# Designing a Minibinder Against a PqqD Family Chaperone

The target is a PqqD family peptide modification chaperone from Salinibacter, possibly a single domain of the full protein. Its binding site combines exposed strands with an adjoining helical surface.

Target sequence: MELVTMELTESSTVKAVDHQTSAEVDGENVVLDLENGVYYGLNPVGTQVWNRIQEPVSIGQIVTDLTSEYDVDYERCFDDVVSLLEDLAENGLIVVED

The binder has 93 residues and meets this site with several helices, a long loop and a strand.

Starting sequence: SNKELEARIESYLDKVVKTLSNPEVPENEKIIIRVILEFILENADEEENEDFIYPLLGGEEYDEEEKKFYSIYARKARLPKALIRKLKEELQQ

Predicted structure:
């Protein structure tokens, strides 16, 4: 049986799972999955990504919003956002709604 | 004790006090922050505890007023079972 690695694209829609416990301190979010014993401490930009995915949103929209606010090119921002989202998905903290 | 760890804990404490004093912060978030802080303080005396405490402390400061200052990163860690138990206890549904 071949394992299929998730492939995230600009059109992929992502959303944080509903049962997450989180708190924000000084613009940085702590995301906790108490069932699996997983902790994520997000820096300020990572926290903005986490806040946007509390409702379904496309990766393209996330990257567009971030590149409008920060001096970073689209492709670099896309790669960084996808890397974070893949990490979160691996730990069951988000779902992909394609 | 580790001076770097102590400095990080002191910085985290300052941020936590500000957050706990903010009436706009939801009560459940204040509970989470307080329990994590108490766990850090109870376990910070030994260098061997550094590996599970350090990820809980939050990251390097980011200047929110410099909008062109960009990075995305996350600290990932397993939560100690004692901390999970305390969090579940305090956040009873």
């Amino acid at each position: 049986m071949e394992l299929v690695t998730m492939e995230l694209t600009e059109s992929s829609t992502v959303k944080a799972v509903d049962h997450q416990t989180s708190a924000e301190v000084d613009g940085e979010n702590v995301v906790l999955d108490l069932e699996n014993g997983v902790y994520y401490g997000l820096n300020p930009v990572g926290t903005q990504v986490w806040n946007r995915i509390q409702e379904p949103v496309s990766i393209g929209q996330i990257v567009t919003d971030l590149t409008s606010e920060y001096d970073v090119d689209y492709e670099r921002c896309f790669d960084d956002v996808v890397s974070l989202l893949e990490d979160l998905a691996e730990n069951g903290l988000i779902v992909v709604e394609d | 004790s580790n001076k770097e760890l102590e400095a990080r804990i002191e910085s985290y404490l300052d941020k936590v006090v500000k957050t706990l004093s903010n009436p706009e912060v939801p009560e459940n978030e204040k509970i989470i922050i307080r329990v994590i802080l108490e766990f850090i303080l109870e376990n910070a005396d030994e260098e061997e505890n550094e590996d599970f405490i350090y990820p809980l402390l939050g990251g390097e400061e980011y200047d929110e007023e410099e909008k062109k200052f960009y990075s995305i990163y996350a600290r990932k860690a397993r939560l100690p079972k004692a901390l999970i138990r305390k969090l579940k206890e305090e956040l009873q549904q």

Every structure described here, and every gain, loss or tie, is a computed estimate rather than a measurement. Each candidate is made from the working design, the best so far, and compared with it.

## 1. K15M and I72L

Binder Lys15, in helix 1, forms a salt bridge with target Asp26, while loop residue Ile72 rests against target Val45, Asp80, Val81 and Leu84. Predicted affinity goes down, and neither edit is kept.

Met15 touches target Val25 and Asp26 without pairing charges, and Leu72 only grazes target Asn43 and Asp80. Binder Tyr70 also loses contacts. Either the missing salt bridge or the loosened loop could be responsible.

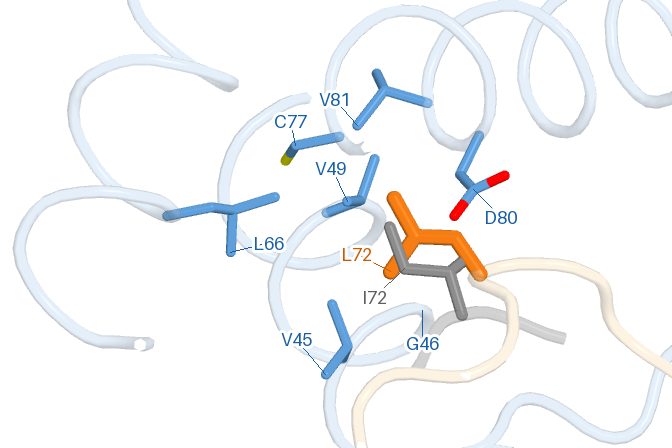
I72L near target Val45, Asp80 and Val81, with the old side chain gray, the new one orange and target residues blue. Dashes in these pictures mark polar contacts in a single prediction; a bond that most other predictions lack is treated as absent in the text.

## 2. S71K and L91N

Binder loop residue Ser71 hydrogen-bonds to target Asn43 through both backbone and side chain, while Leu91, in helix 4, brushes target Thr21. The prediction flags an affinity loss, so the pair is discarded.

Asn91 gains a hydrogen bond to target Thr21, but Lys71 keeps only the backbone bond. The new interaction may not repay the loss of serine's hydroxyl.

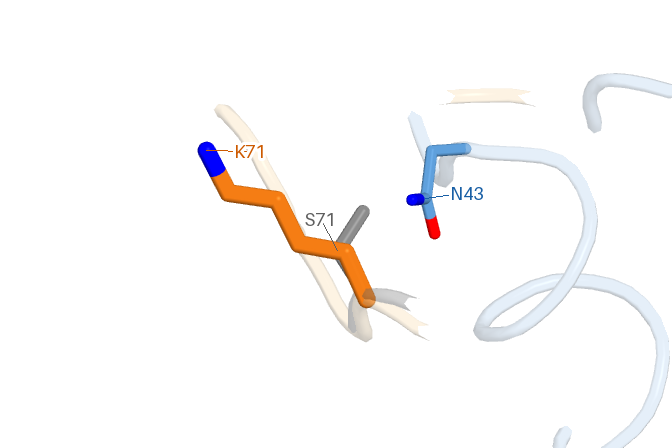
S71K beside target Asn43.

## 3. E29I

Binder Glu29, in helix 2, lies against target Ala23 and hydrogen-bonds to the backbone of target Glu24. Computed affinity worsens sharply, and the edit is dropped.

Ile29 retains the Ala23 contact without the hydrogen bond, and binder Lys15 loses its salt bridge. A branched, nonpolar side chain may be poorly suited to lie beside this polar stretch of target backbone.

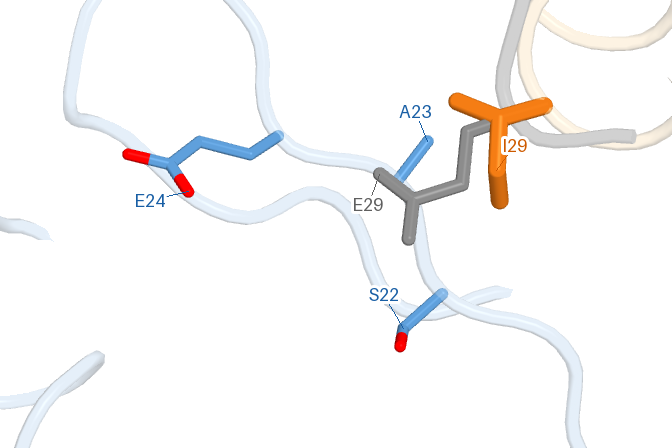
E29I beside target Ser22, Ala23 and Glu24.

## 4. Y73E

Binder Tyr73, at the end of the loop, touches target Asn43 and bonds to it through the backbone. With Y73E, predicted affinity rises, and this candidate becomes the working design.

Glu73 makes the same contacts, so they do not explain the gain. The aromatic ring appears unnecessary where the backbone supplies the hydrogen bonds.

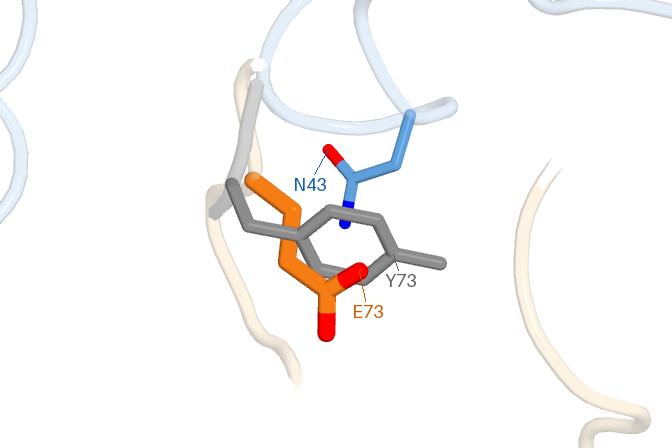
Y73E next to target Asn43.

## 5. I72H and R75K

Binder Ile72 sits against the target's helical patch around Val45 and Leu84. In the binder strand, Arg75 pairs backbones with target Gly41 and forms a salt bridge with target Glu28. Against the working design, the candidate is predicted to be weaker and is set aside.

His72 contacts target Ser83 instead, and Lys75 keeps the backbone bond but loses the salt bridge. Binder Phe69 takes over some contacts from Tyr70, its neighbor. Histidine may be too polar for the patch, or lysine may lack arginine's reach.

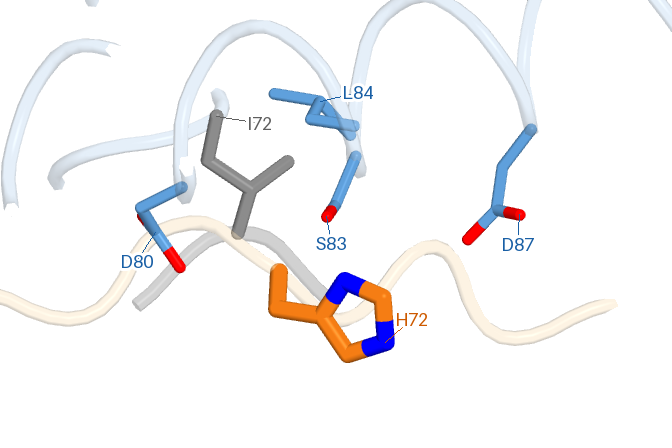
I72H near target Asp80, Ser83 and Leu84, with the old binder laid onto the new pose.

## 6. P55I

Binder Pro55, in helix 3, leans on target Tyr39. Modelled affinity moves down, so proline stays.

Ile55 still touches Tyr39, but binder Phe52 loses its backbone hydrogen bond to that residue, and binder Leu56 and Ala77 lose packing contacts. Proline's constrained backbone may help position the surrounding residues.

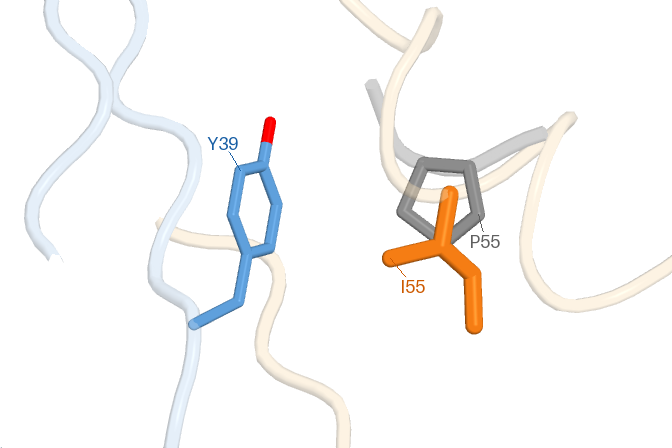
P55I beside target Tyr39.

## 7. L79V and K88L

Binder strand residue Leu79 nestles among target Leu32, Gly37, Val38 and Tyr39, while Lys88, in helix 4, touches target Leu34. The calculation signals a loss of affinity, and both edits are left behind.

The replacements keep the same partners, which leaves the cause unclear. Shorter valine may fill the space less completely, and binder Phe52 again loses its bond to target Tyr39.

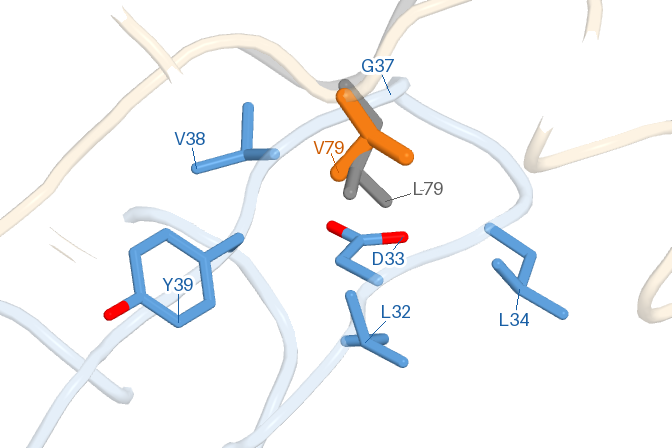
L79V among target Leu32, Gly37, Val38 and Tyr39.

## 8. Y70W and L87P

Binder loop residue Tyr70 covers target Val45, Tyr70, Val72, Arg76 and Cys77 and hydrogen-bonds to target Asp80. Binder Leu87, in helix 4, meets target Leu32 and Leu34. Predicted affinity worsens greatly, and the working design stands.

Trp70 preserves tyrosine's contacts and adds target Leu66, whereas Pro87 has no lasting contact. Proline is the likelier culprit because it removes hydrophobic packing and tends to disrupt helices, although the edits are not tested separately.

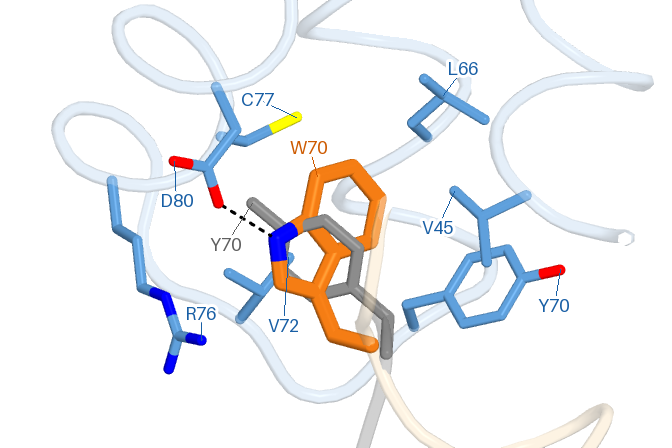
Y70W near target Val45, Leu66, Tyr70 and Asp80.

## 9. L56Y

Binder Leu56, in helix 3, contacts target Val30 and Tyr39, with a backbone hydrogen bond to the latter. With L56Y, expected affinity stays about where it was, and leucine is retained.

Tyr56 touches both partners but loses the bond, while binder Arg75 gains one to target Tyr39 and binder Lys76 forms a salt bridge with target Asp87. Gains and losses plausibly cancel.

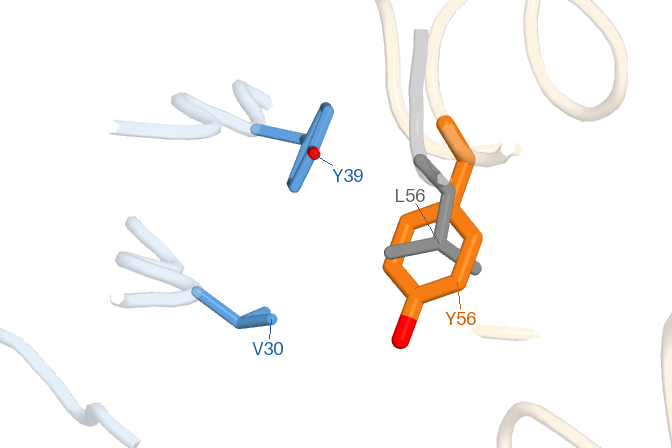
L56Y alongside target Val30 and Tyr39.

## 10. L56A and A74M

Binder Leu56 lies against target Val30 and Tyr39, while strand residue Ala74 scarcely reaches target Tyr40, Gly41, Leu42 and Leu84. Compared with the working design, binding is predicted to be stronger, and both edits are carried forward.

Met74 settles against target Tyr40, Leu42, Leu84 and Asp87, and Ala56 keeps only target Tyr39. Flexible methionine probably fills space between the target's strand and helix, though the gain can be assigned only to the pair.

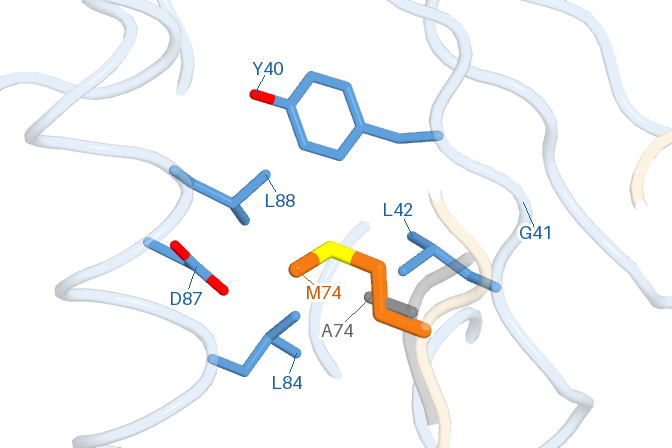
A74M among target Tyr40, Leu42, Leu84 and Asp87.

## 11. E29D and I33V

In binder helix 2, Glu29 touches target Ala23 and bonds to the backbone of target Glu24, while Ile33 contacts target Ala23 and Val25. Predicted affinity is essentially flat, and neither edit is adopted.

Asp29 keeps the Ala23 contact and Val33 the Val25 contact. The hydrogen bond and the salt bridge from binder Lys15 disappear, just as with E29I. Those losses alone therefore seem unable to explain the isoleucine result, and polarity or charge may matter more.

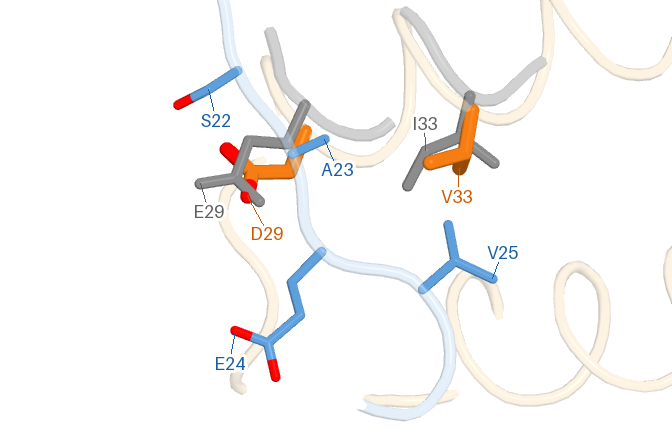
E29D and I33V along target Ser22 to Val25.

## 12. E73N and I84A

Binder Glu73 holds target Asn43 through backbone bonds, and Ile84, in helix 4, touches target Gly37. The prediction flags no real change in affinity, so the working design remains.

Asn73 preserves the Asn43 contacts, while Ala84 merely skims target Leu34. Position 73 seems to accept a polar side chain without needing a negative charge.

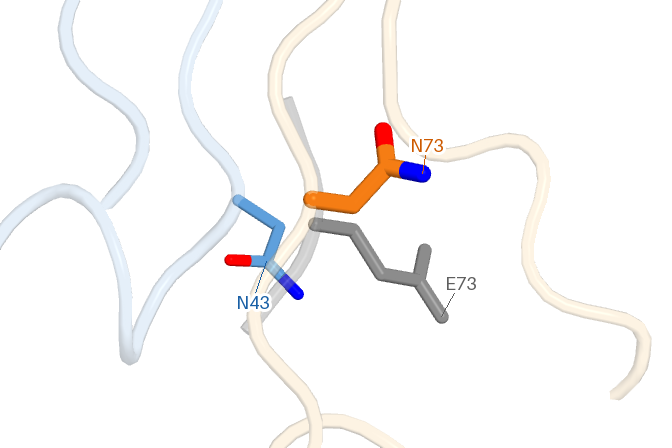
E73N beside target Asn43.

## 13. E60L and R75E

Binder loop residue Glu60 has no persistent target contact, whereas Arg75 engages target Glu28 and Gly41. Modelled affinity worsens, and the candidate is discarded.

The binder shifts its pose. Leu60 reaches target Asn43, Val45 and Asp80, but Glu75 loses both the salt bridge and the backbone pairing. Repulsion from target Glu28 may contribute to the rearrangement.

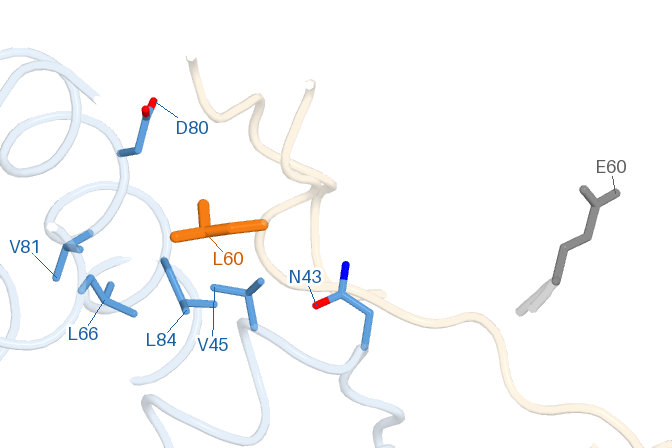
E60L near target Asn43, Val45 and Asp80, with the old binder laid onto the new pose.

## 14. A56R

Binder Ala56 rests on target Tyr39. With A56R, computed affinity falls, so alanine stays.

Arg56 makes only glancing contact with target Val30, Tyr39 and Gly41, and binder Arg75 loses its salt bridge to target Glu28. Since bulky tyrosine is tolerated here, the added positive charge is a likelier problem than size.

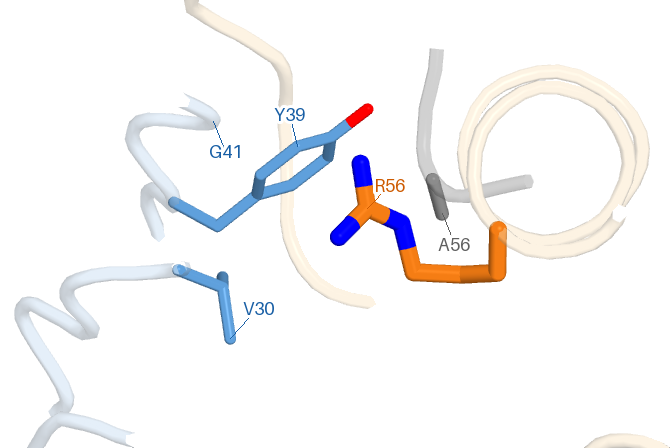
A56R near target Val30, Tyr39 and Gly41.

## 15. A56G and I72L

Binder Ala56 touches target Tyr39, and Ile72 contacts target Val45, Asp80, Val81 and Leu84. Relative to the working design, predicted binding is far weaker, and neither edit survives.

Leu72 keeps isoleucine's partners this time, but Gly56 leaves Tyr39 and binder Arg75 loses its salt bridge. Glycine may destabilize helix 3, although leucine, also present in candidate 1, could share responsibility.

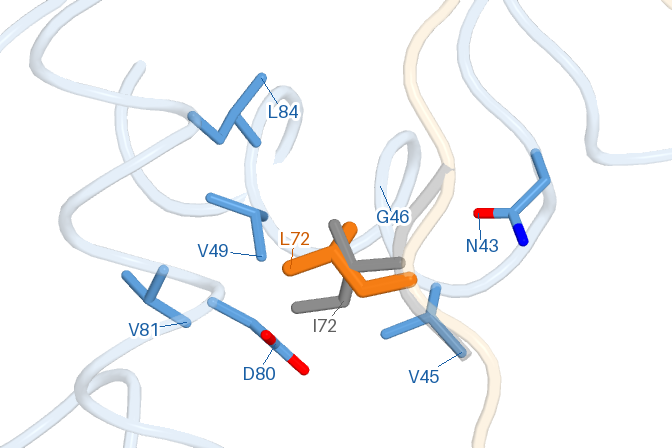
I72L among target Val45, Asp80, Val81 and Leu84.

## 16. E60Y and I72P

In the binder loop, Glu60 lacks a steady partner, while Ile72 occupies the target's helical patch. The calculation signals an affinity gain, and both edits enter the working design.

Tyr60 also lacks a steady partner, and Pro72 retains target Val45, Asp80 and Leu84. Binder Phe69 moves onto target Val45, Tyr70 and Val72 as binder Tyr70 withdraws. Proline may stiffen the loop in a favorable shape, but its effect is not isolated from that of E60Y.

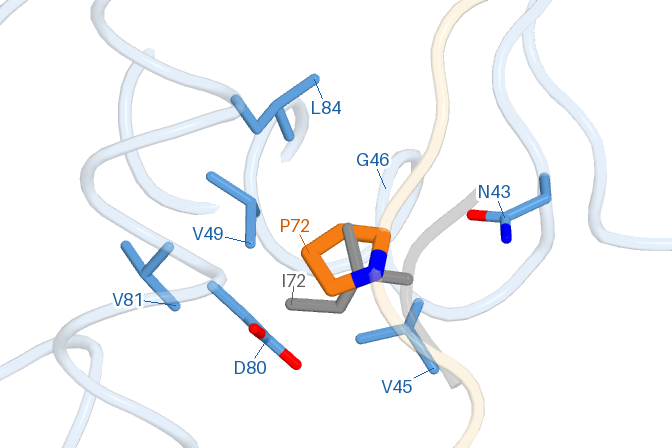
I72P near target Val45, Asp80 and Leu84.

## 17. R78Y and Q93L

Binder strand residue Arg78 grazes target Gly37, and the terminal Gln93 makes no stable contact. Predicted affinity is roughly maintained, and the edits are not taken up.

Tyr78 lies against target Val38 and Leu93 brushes target Leu34, while binder Ala77 loses its packing with target Tyr39. These peripheral contacts appear to offer little net benefit.

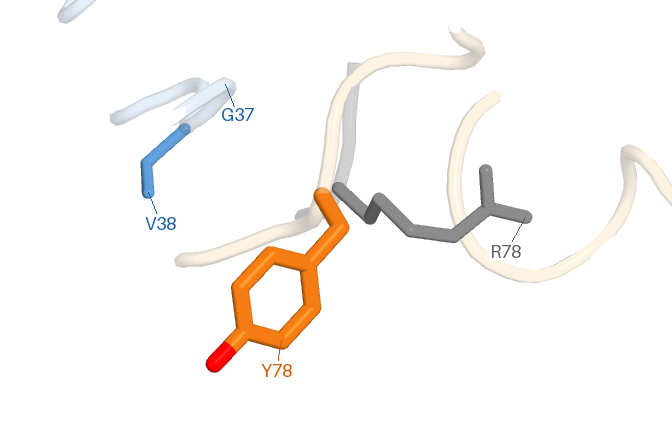
R78Y beside target Gly37 and Val38.

## What the target wants from a binder

The best design is candidate 16, which carries L56A, E60Y, I72P, Y73E and A74M. It is predicted to bind far better than the starting design, and its interface is modelled with confidence.

Final sequence: SNKELEARIESYLDKVVKTLSNPEVPENEKIIIRVILEFILENADEEENEDFIYPALGGYEYDEEEKKFYSPEMRKARLPKALIRKLKEELQQ

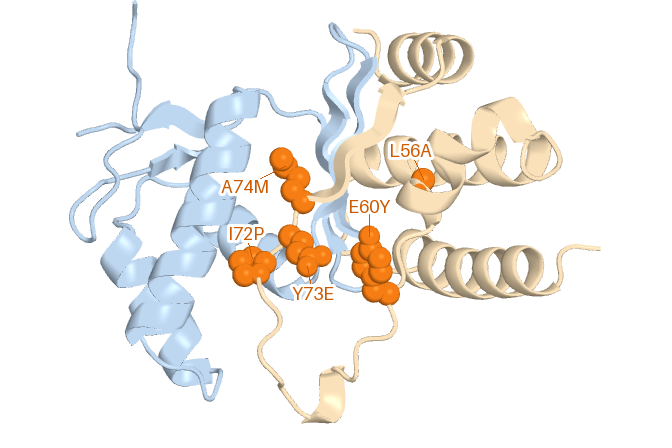
The final complex, with the target pale blue, the binder pale orange and side chains that differ from the start as orange spheres.

The predictions favor a binder whose backbone at positions 73, 75, 77 and 79 pairs with target Asn43, Gly41, Tyr39 and Gly37, respectively. Along this segment they favor a polar, nonaromatic residue at 73, methionine at 74 reaching target Tyr40 and Leu42, arginine at 75 opposite target Glu28, and leucine at 79.

On the target's helical patch, the favored loop places binder Phe69 and Pro72 against target Val45 and Asp80, with binder Ser71 supplying hydrogen bonds. Elsewhere in the binder, the predictions favor an acidic residue at 29, proline at 55, alanine or a larger uncharged side chain at 56, and leucine at 87 against target Leu32 and Leu34.

They disfavor isoleucine at binder position 29 or 55 and arginine at 56. On the less direct evidence of paired edits, they also discourage replacing Ser71 or Arg75, placing leucine or histidine at 72, and introducing helix-weakening glycine at 56 or proline at 87.